The target was a bacterial ArsR family transcriptional regulator.

Target sequence: MDADKPICGRLPDSQFVELAVEVFGMLADATRVRIILALRDAGELSVNHLADILDKQPAAVSQHLAKLRLARIVATRQDGQRVFYRLENEHASRLVTDAIFQAEHSLGGTPRHHHASATAETEASA

Starting binder: LGYDLDAVRARLSLEQREIFDIFEEDYEDAMRRLEAAGGTHPDARDEFELFESILATLIKQVLAEIAQ

Predicted starting complex, target first:
């Protein structure tokens, strides 16, 4: 049965909107964005390798990875005696990539002196 | 680890417990792999020490927050 029909009194589009907001909340962190990009580029990485790439402590990376695992954005796989992390699917990385493209486009549409979080406010160098 | 993990877990918020449970399982899985490898396999020991360190760090952070 088509869930978009209101015959059963359901509002499935509203539920998906709330779930999408939760996904955006998970992606609204610079370290988690960097983790997603690193996993997109490498395919799979261990915690120690991610920590080295991000110049962060393994414990800090692990806490972000745990949040991403709870959100089903990242999965684990054992390879030999080591645990590796990978993206569950392409959706989170596509969202992150589009957000980065939007940020780069905003800088291209205004003076490059602005960083992405301040693009609407300034025309200063940055 | 030397900590009473059930006691630590009991002091956590629901969100903190979900994170803690993930790390506890990671630690236990690494321990089982090390035991299955005879306790001496270098890669298995490295993974166990990694997850032990991660769980210990989380526990210390939780205990420091409680002490305040």
């Amino acid at each position: 049965m088509d869930a978009d029909k209101p015959i059963c009194g359901r509002l499935p589009d509203s539920q998906f909107v709330e779930l999408a907001v939760e996904v955006f909340g998970m992606l609204a962190d610079a370290t988690r964005v960097r983790i997603i990009l690193a996993l997109r580029d490498a395919g799979e990485l261990s915690v120690n390798h991610l920590a080295d790439i991000l110049d962060k402590q393994p414990a800090a990376v692990s806490q972000h990875l745990a949040k991403l695992r709870l959100a089903r954005i990242v999965a684990t796989r054992q390879d030999g005696q080591r645990v590796f992390y990978r993206l569950e699917n392409e959706h989170a990385s596509r969202l992150v990539t589009d957000a980065i493209f939007q940020a780069e486009h905003s800088l291209g549409g205004t003076p490059r002196h602005h960083h992405a979080s301040a693009t609407a406010e300034t025309e200063a160098s940055a | 680890l030397g900590y009473d993990l059930d006691a630590v877990r009991a002091r956590l918020s629901l969100e903190q417990r979900e994170i803690f449970d993930i790390f506890e399982e990671d630690y236990e899985d690494a321990m089982r792999r090390l035991e299955a490898a005879g306790g001496t396999h270098p890669d298995a020991r490295d993974e166990f020490e990694l997850f032990e360190s991660i769980l210990a760090t989380l526990i210390k952070q939780v205990l420091a927050e409680i002490a305040q």

All the structures and shifts in binding described here came from computation, and none was measured.

The first round made the binder edit D26->I, which was predicted to weaken binding greatly relative to the starting design, our initial reference. On the binder's second helix, D26 had formed a salt bridge with target R69. Isoleucine has no charge to offer that arginine, which probably explained why the model found no reliable placement for the variant.

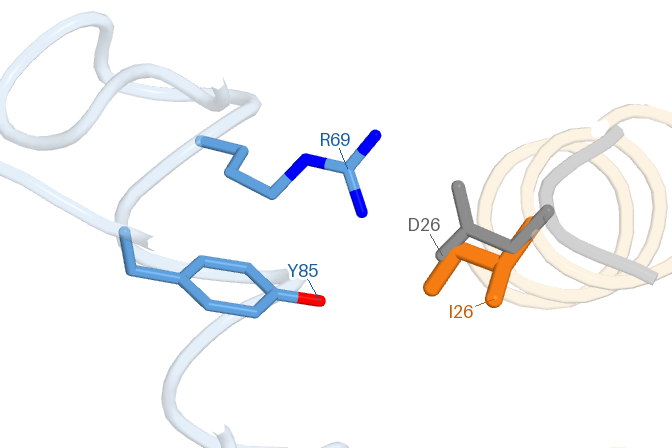
D26->I is overlaid on the reference pose, with the old side chain gray, the new one orange, and target R69 and Y85 blue. Dashes in these pictures mark polar contacts in a single prediction; only those that persist from model to model count as bonds in the text.

Round two tried D43->L, and the predicted effect was strongly negative. D43, on the binder's third helix, had rested against target Q81 and paired with target R82. Leucine is similar in size but cannot make that ionic pair, a plausible reason why no dependable complex emerged.

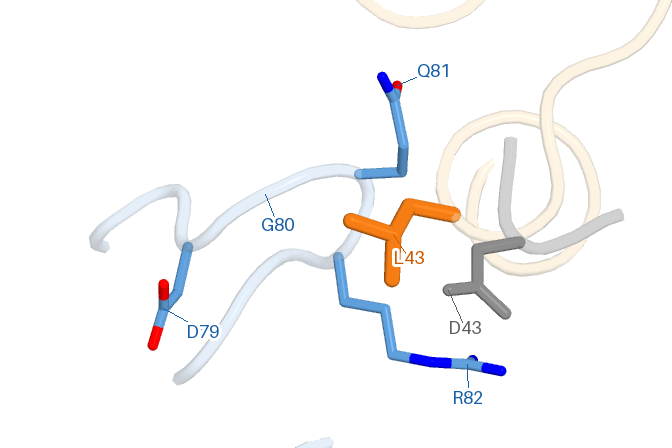
D43->L is overlaid on the reference pose near target Q81 and R82.

With I54->S, the design became far less likely to bind, by the model. I54, on the binder's third helix, had lain against target S62. The variant's position was uncertain, but a small polar serine presumably covered that surface poorly.

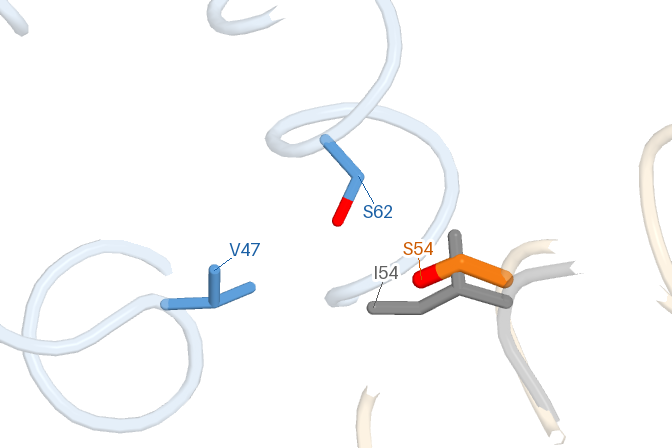
I54->S appears in the reference pose beside target V47 and S62.

Round four combined D43->E with F51->Q and was predicted to weaken binding sharply. The first edit lengthened the acid facing target R82, while the second, also on the third helix, removed a ring that had touched target V83. Without a trustworthy structure, this round alone could not divide the blame.

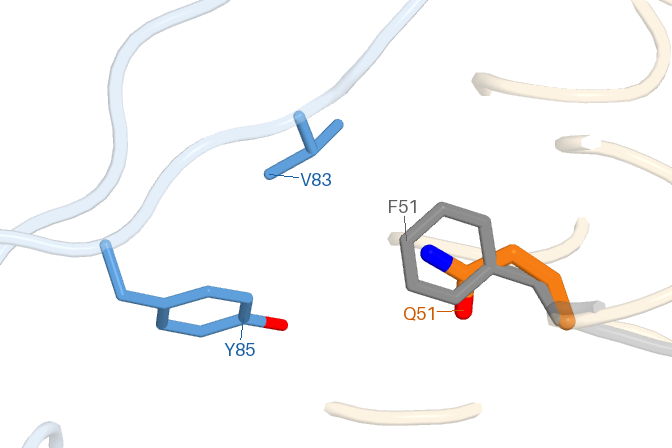
F51->Q is superimposed on the reference pose by target V83 and Y85.

D43->E by itself had a negative predicted effect. The glutamate still paired with target R82, but contact with target Q81 disappeared, as did the salt bridges from binder D46 and E47 to R82. One extra methylene seemed enough to upset the cluster of acids around that arginine.

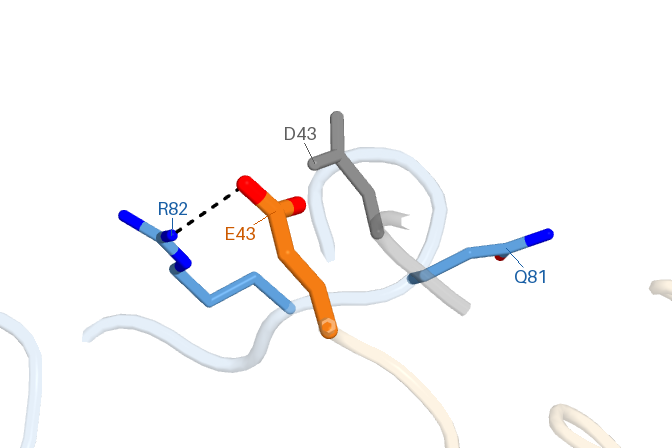
D43->E is shown with target Q81 and R82.

Round six joined F51->Q to L58->Y, and the model made binding much less likely. The ring against target V83 was removed again, while binder L58, which had only grazed target Q63 from the third helix, grew larger. Where the new side chains sat remained unresolved.

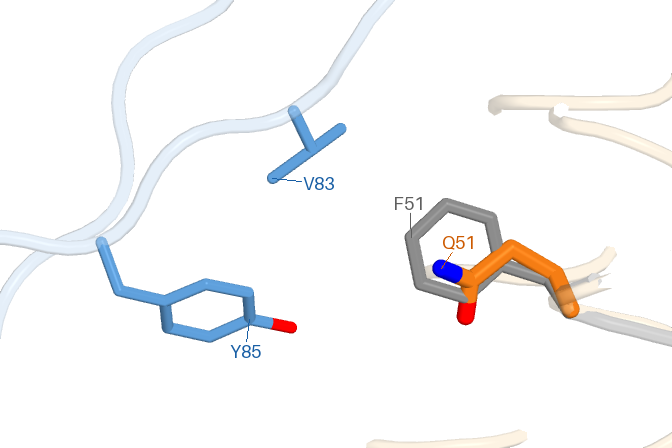
F51->Q is set in the reference pose next to target V83 and Y85.

For R33->F with F51->N, the predicted effect was heavily negative. R33, on the binder's second helix, had leaned on target Q78 and hydrogen-bonded to it. Phenylalanine cannot supply that bond, and asparagine offers little nonpolar surface to target V83, so either edit might have unsettled the complex.

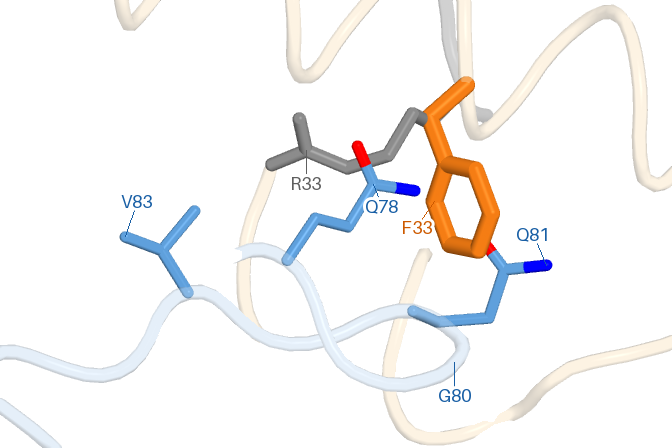
R33->F is overlaid on the reference pose near target Q78, Q81 and V83.

Round eight brought I22->W and R33->S, which together were predicted to weaken binding severely. I22, on the binder's second helix, had nestled against target A66 and L70. Tryptophan may have been too bulky there, and serine too short to reach target Q78, though no firm structure was available to check either idea.

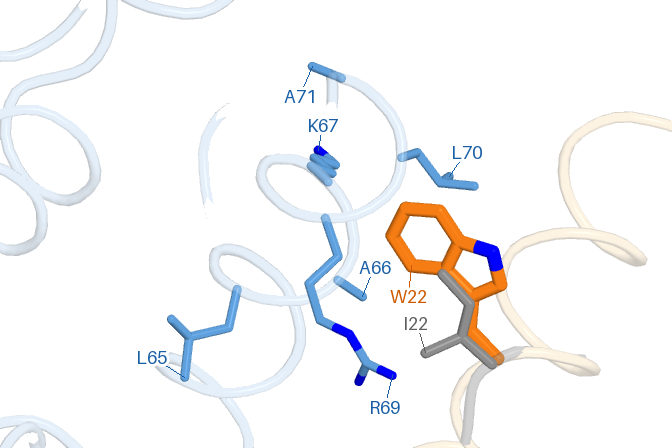
I22->W appears in the reference pose among target A66, K67, R69 and L70.

Next came E47->Y, which left the design far less likely to bind, by the model. From the binder's third helix, E47 had made a salt bridge with target R82 and a hydrogen bond to the backbone of target V83. A large neutral ring probably could not fill both roles, and the variant had no convincing placement.

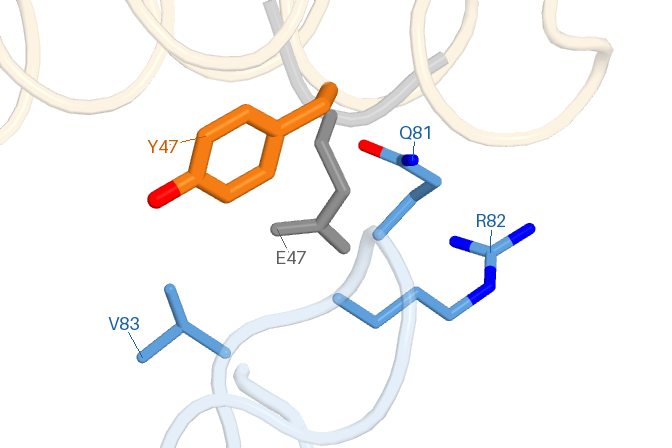
E47->Y is superimposed on the reference pose by target Q81, R82 and V83.

In round ten, I54->T had a large negative predicted effect. Threonine keeps isoleucine's branching, yet it gave no more settled a complex than serine had. Both results suggested that this spot against target S62 needed nonpolar bulk more than a hydroxyl.

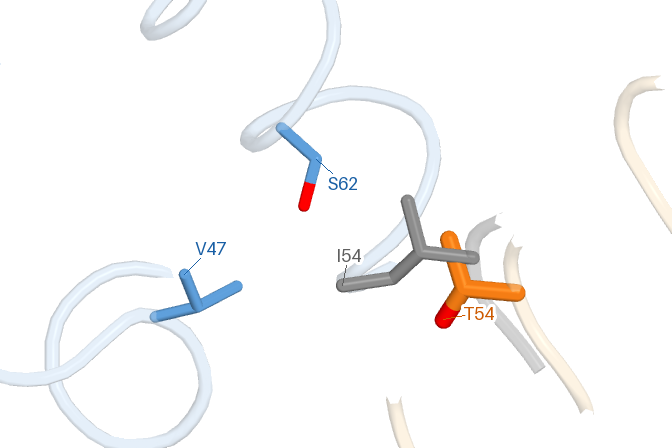
I54->T is set in the reference pose beside target V47 and S62.

F51->L was predicted to weaken binding. Leucine kept the position hydrophobic but may have reached target V83 less well than the ring had. The modelled arrangement was too uncertain to confirm this.

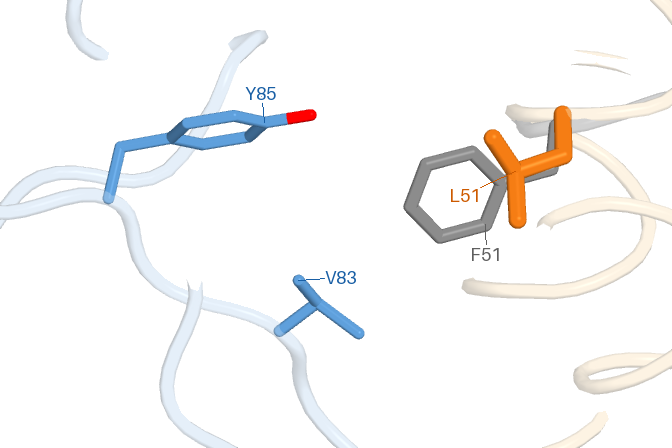
F51->L is shown with target V83 and Y85.

Round twelve paired D26->E with E47->Y, and by the model binding became much less likely. The charge facing target R69 was retained on a longer side chain, while an acid facing target R82 was lost. No reliable complex formed, and since E47->Y had been so costly alone, little could be inferred about D26->E.

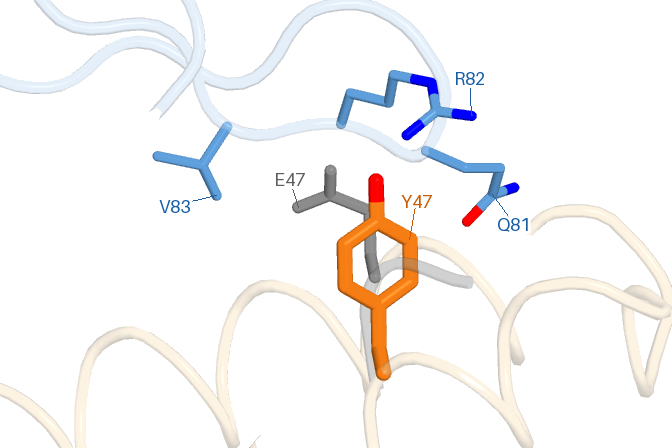
E47->Y appears in the reference pose with target Q81, R82 and V83.

The predicted effect of R33->T with T57->L was also strongly negative. Threonine probably fell short of target Q78, and leucine may have crowded target A59, which T57 had touched from the binder's third helix. The new contacts could not be established, and neither edit was tested separately.

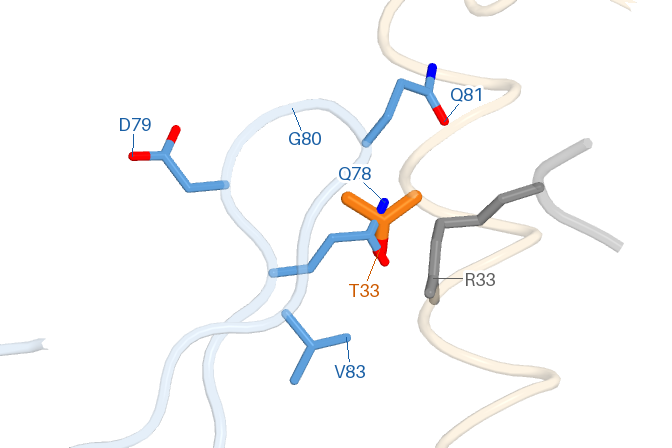
R33->T is overlaid on the reference pose near target Q78, Q81 and V83.

Round fourteen, D26->G, was predicted to weaken binding greatly. Glycine removed the partner of target R69 and may also have loosened the helix. That residues as different as glycine and isoleucine both left the binder without a clear position pointed to the missing charge.

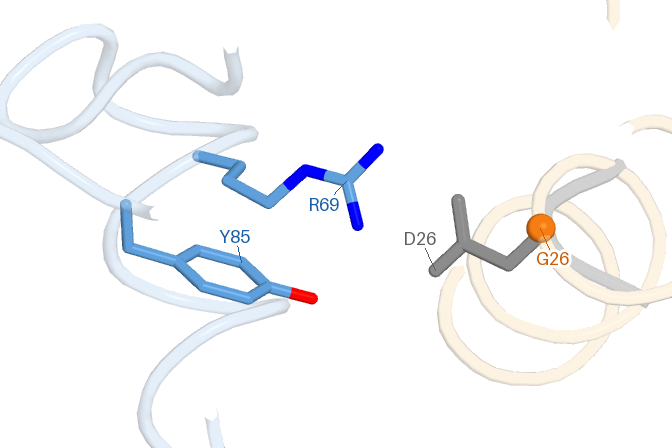
D26->G is set in the reference pose by target R69 and Y85.

Combining E47->Y and F51->L made binding far less likely, by the model. The edits disturbed neighboring contacts with target R82 and V83, and no credible complex resulted. Each had been unfavorable alone, and the starting design remained the reference.

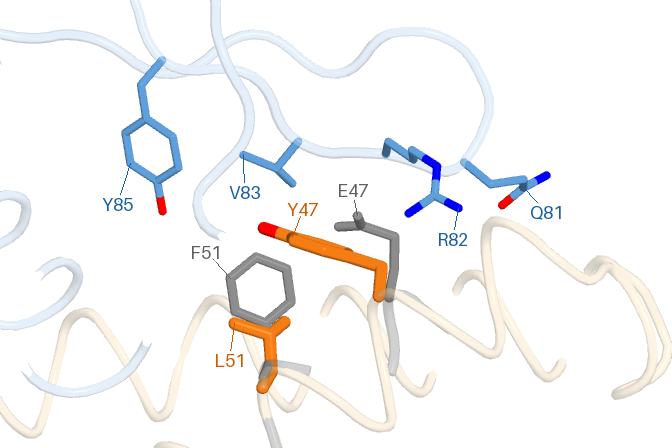
E47->Y and F51->L are superimposed on the reference pose near target Q81, R82, V83 and Y85.

Round sixteen combined I22->V with F51->R and was predicted to strengthen binding greatly. The smaller valine still met target A66 and L70. Arginine exchanged the ring's contact with target V83 for a hydrogen bond to target Y85, and binder E47 now lay against V83. Meanwhile binder E18 and I19 lost touch with target L70, and binder D46 lost its bridge to target R82.

Arginine's long reach and hydrogen-bonding tip may have supplied what glutamine, asparagine and leucine could not, but neither edit was isolated, so the credit belonged to the pair. Both were carried forward in the new reference.

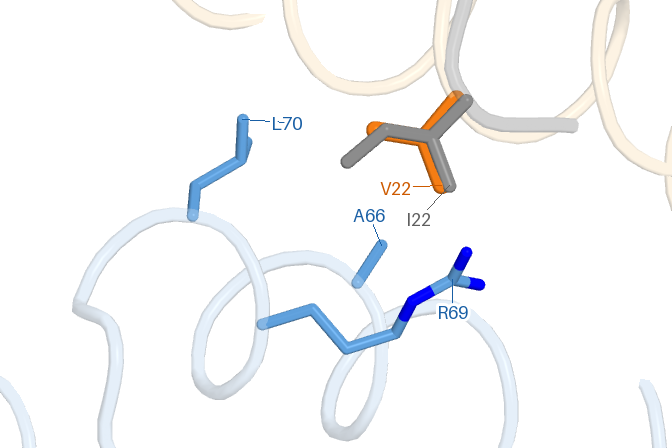
I22->V is shown with target A66, R69 and L70.

On that background, V22->A with H41->Y had a strongly negative predicted effect. Alanine may have been too small to span target A66 and L70, or tyrosine too large where H41, in a binder loop, had met target Q81. The variant could not be placed with confidence, and the reference stood.

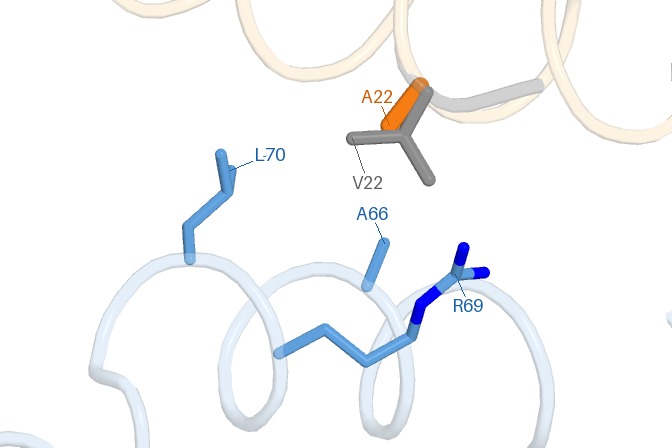
V22->A is overlaid on the reference pose beside target A66, R69 and L70.

Round eighteen tried L58->Y, and the design was more likely to bind, by the model. Where leucine had scarcely reached target Q63, tyrosine lay against it, and binder E18 regained contact with target L70. The larger ring probably filled space that leucine had left open. This edit joined the reference. Its poor showing in round six may therefore have come from F51->Q, although the backgrounds differed.

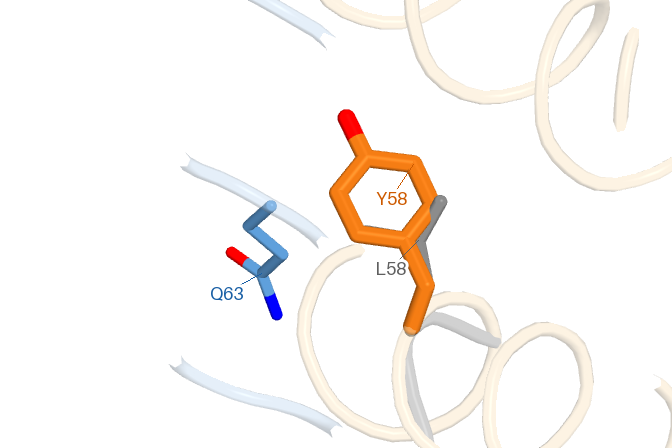
L58->Y is shown against target Q63.

With Q61->E, predicted binding was essentially unchanged. On the binder's third helix, glutamine and glutamate each hydrogen-bonded to target Q63, and the added charge apparently brought nothing against a neutral partner. The reference kept Q61.

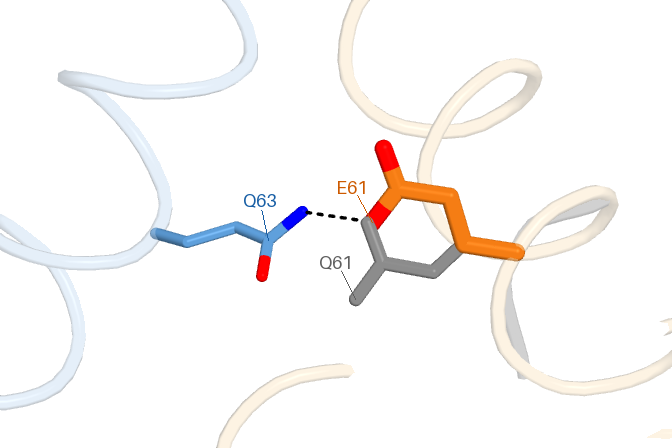
Q61->E is shown next to target Q63.

The best design overall came from round eighteen, carried I22->V, F51->R and L58->Y, and was predicted to bind far better than the start, with a confidently modelled interface.

Final binder: LGYDLDAVRARLSLEQREIFDVFEEDYEDAMRRLEAAGGTHPDARDEFELRESILATYIKQVLAEIAQ

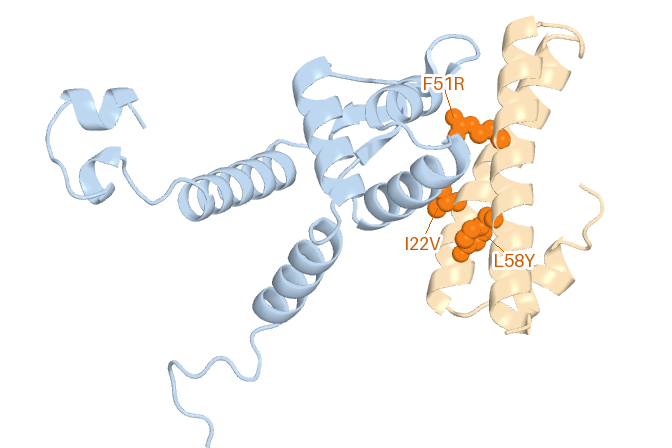
The whole final complex is shown with the target pale blue, the binder pale orange, and side chains that differ from the start as orange spheres.

For this target, the predictions favored an interface built on two binder helices. Along the second helix, they favored a medium-sized branched hydrophobe at 22 against target A66 and L70, and aspartate at 26 for target R69. The best design also kept R33 for target Q78, though that residue was changed only alongside others, and the untested F23 against target S62, Q63 and A66.

Along the third helix, they favored the short acid D43 beside target Q81 and R82, E47 by target V83, nonpolar I54 against target S62, and tyrosine at 58 against target Q63, with either glutamine or glutamate at 61. At 51 they favored an arginine reaching target Y85, at least in company with binder V22. What they disfavored was removing the acids at 26, 43 or 47, lengthening the one at 43, putting leucine at 51, or placing a small polar residue at 54.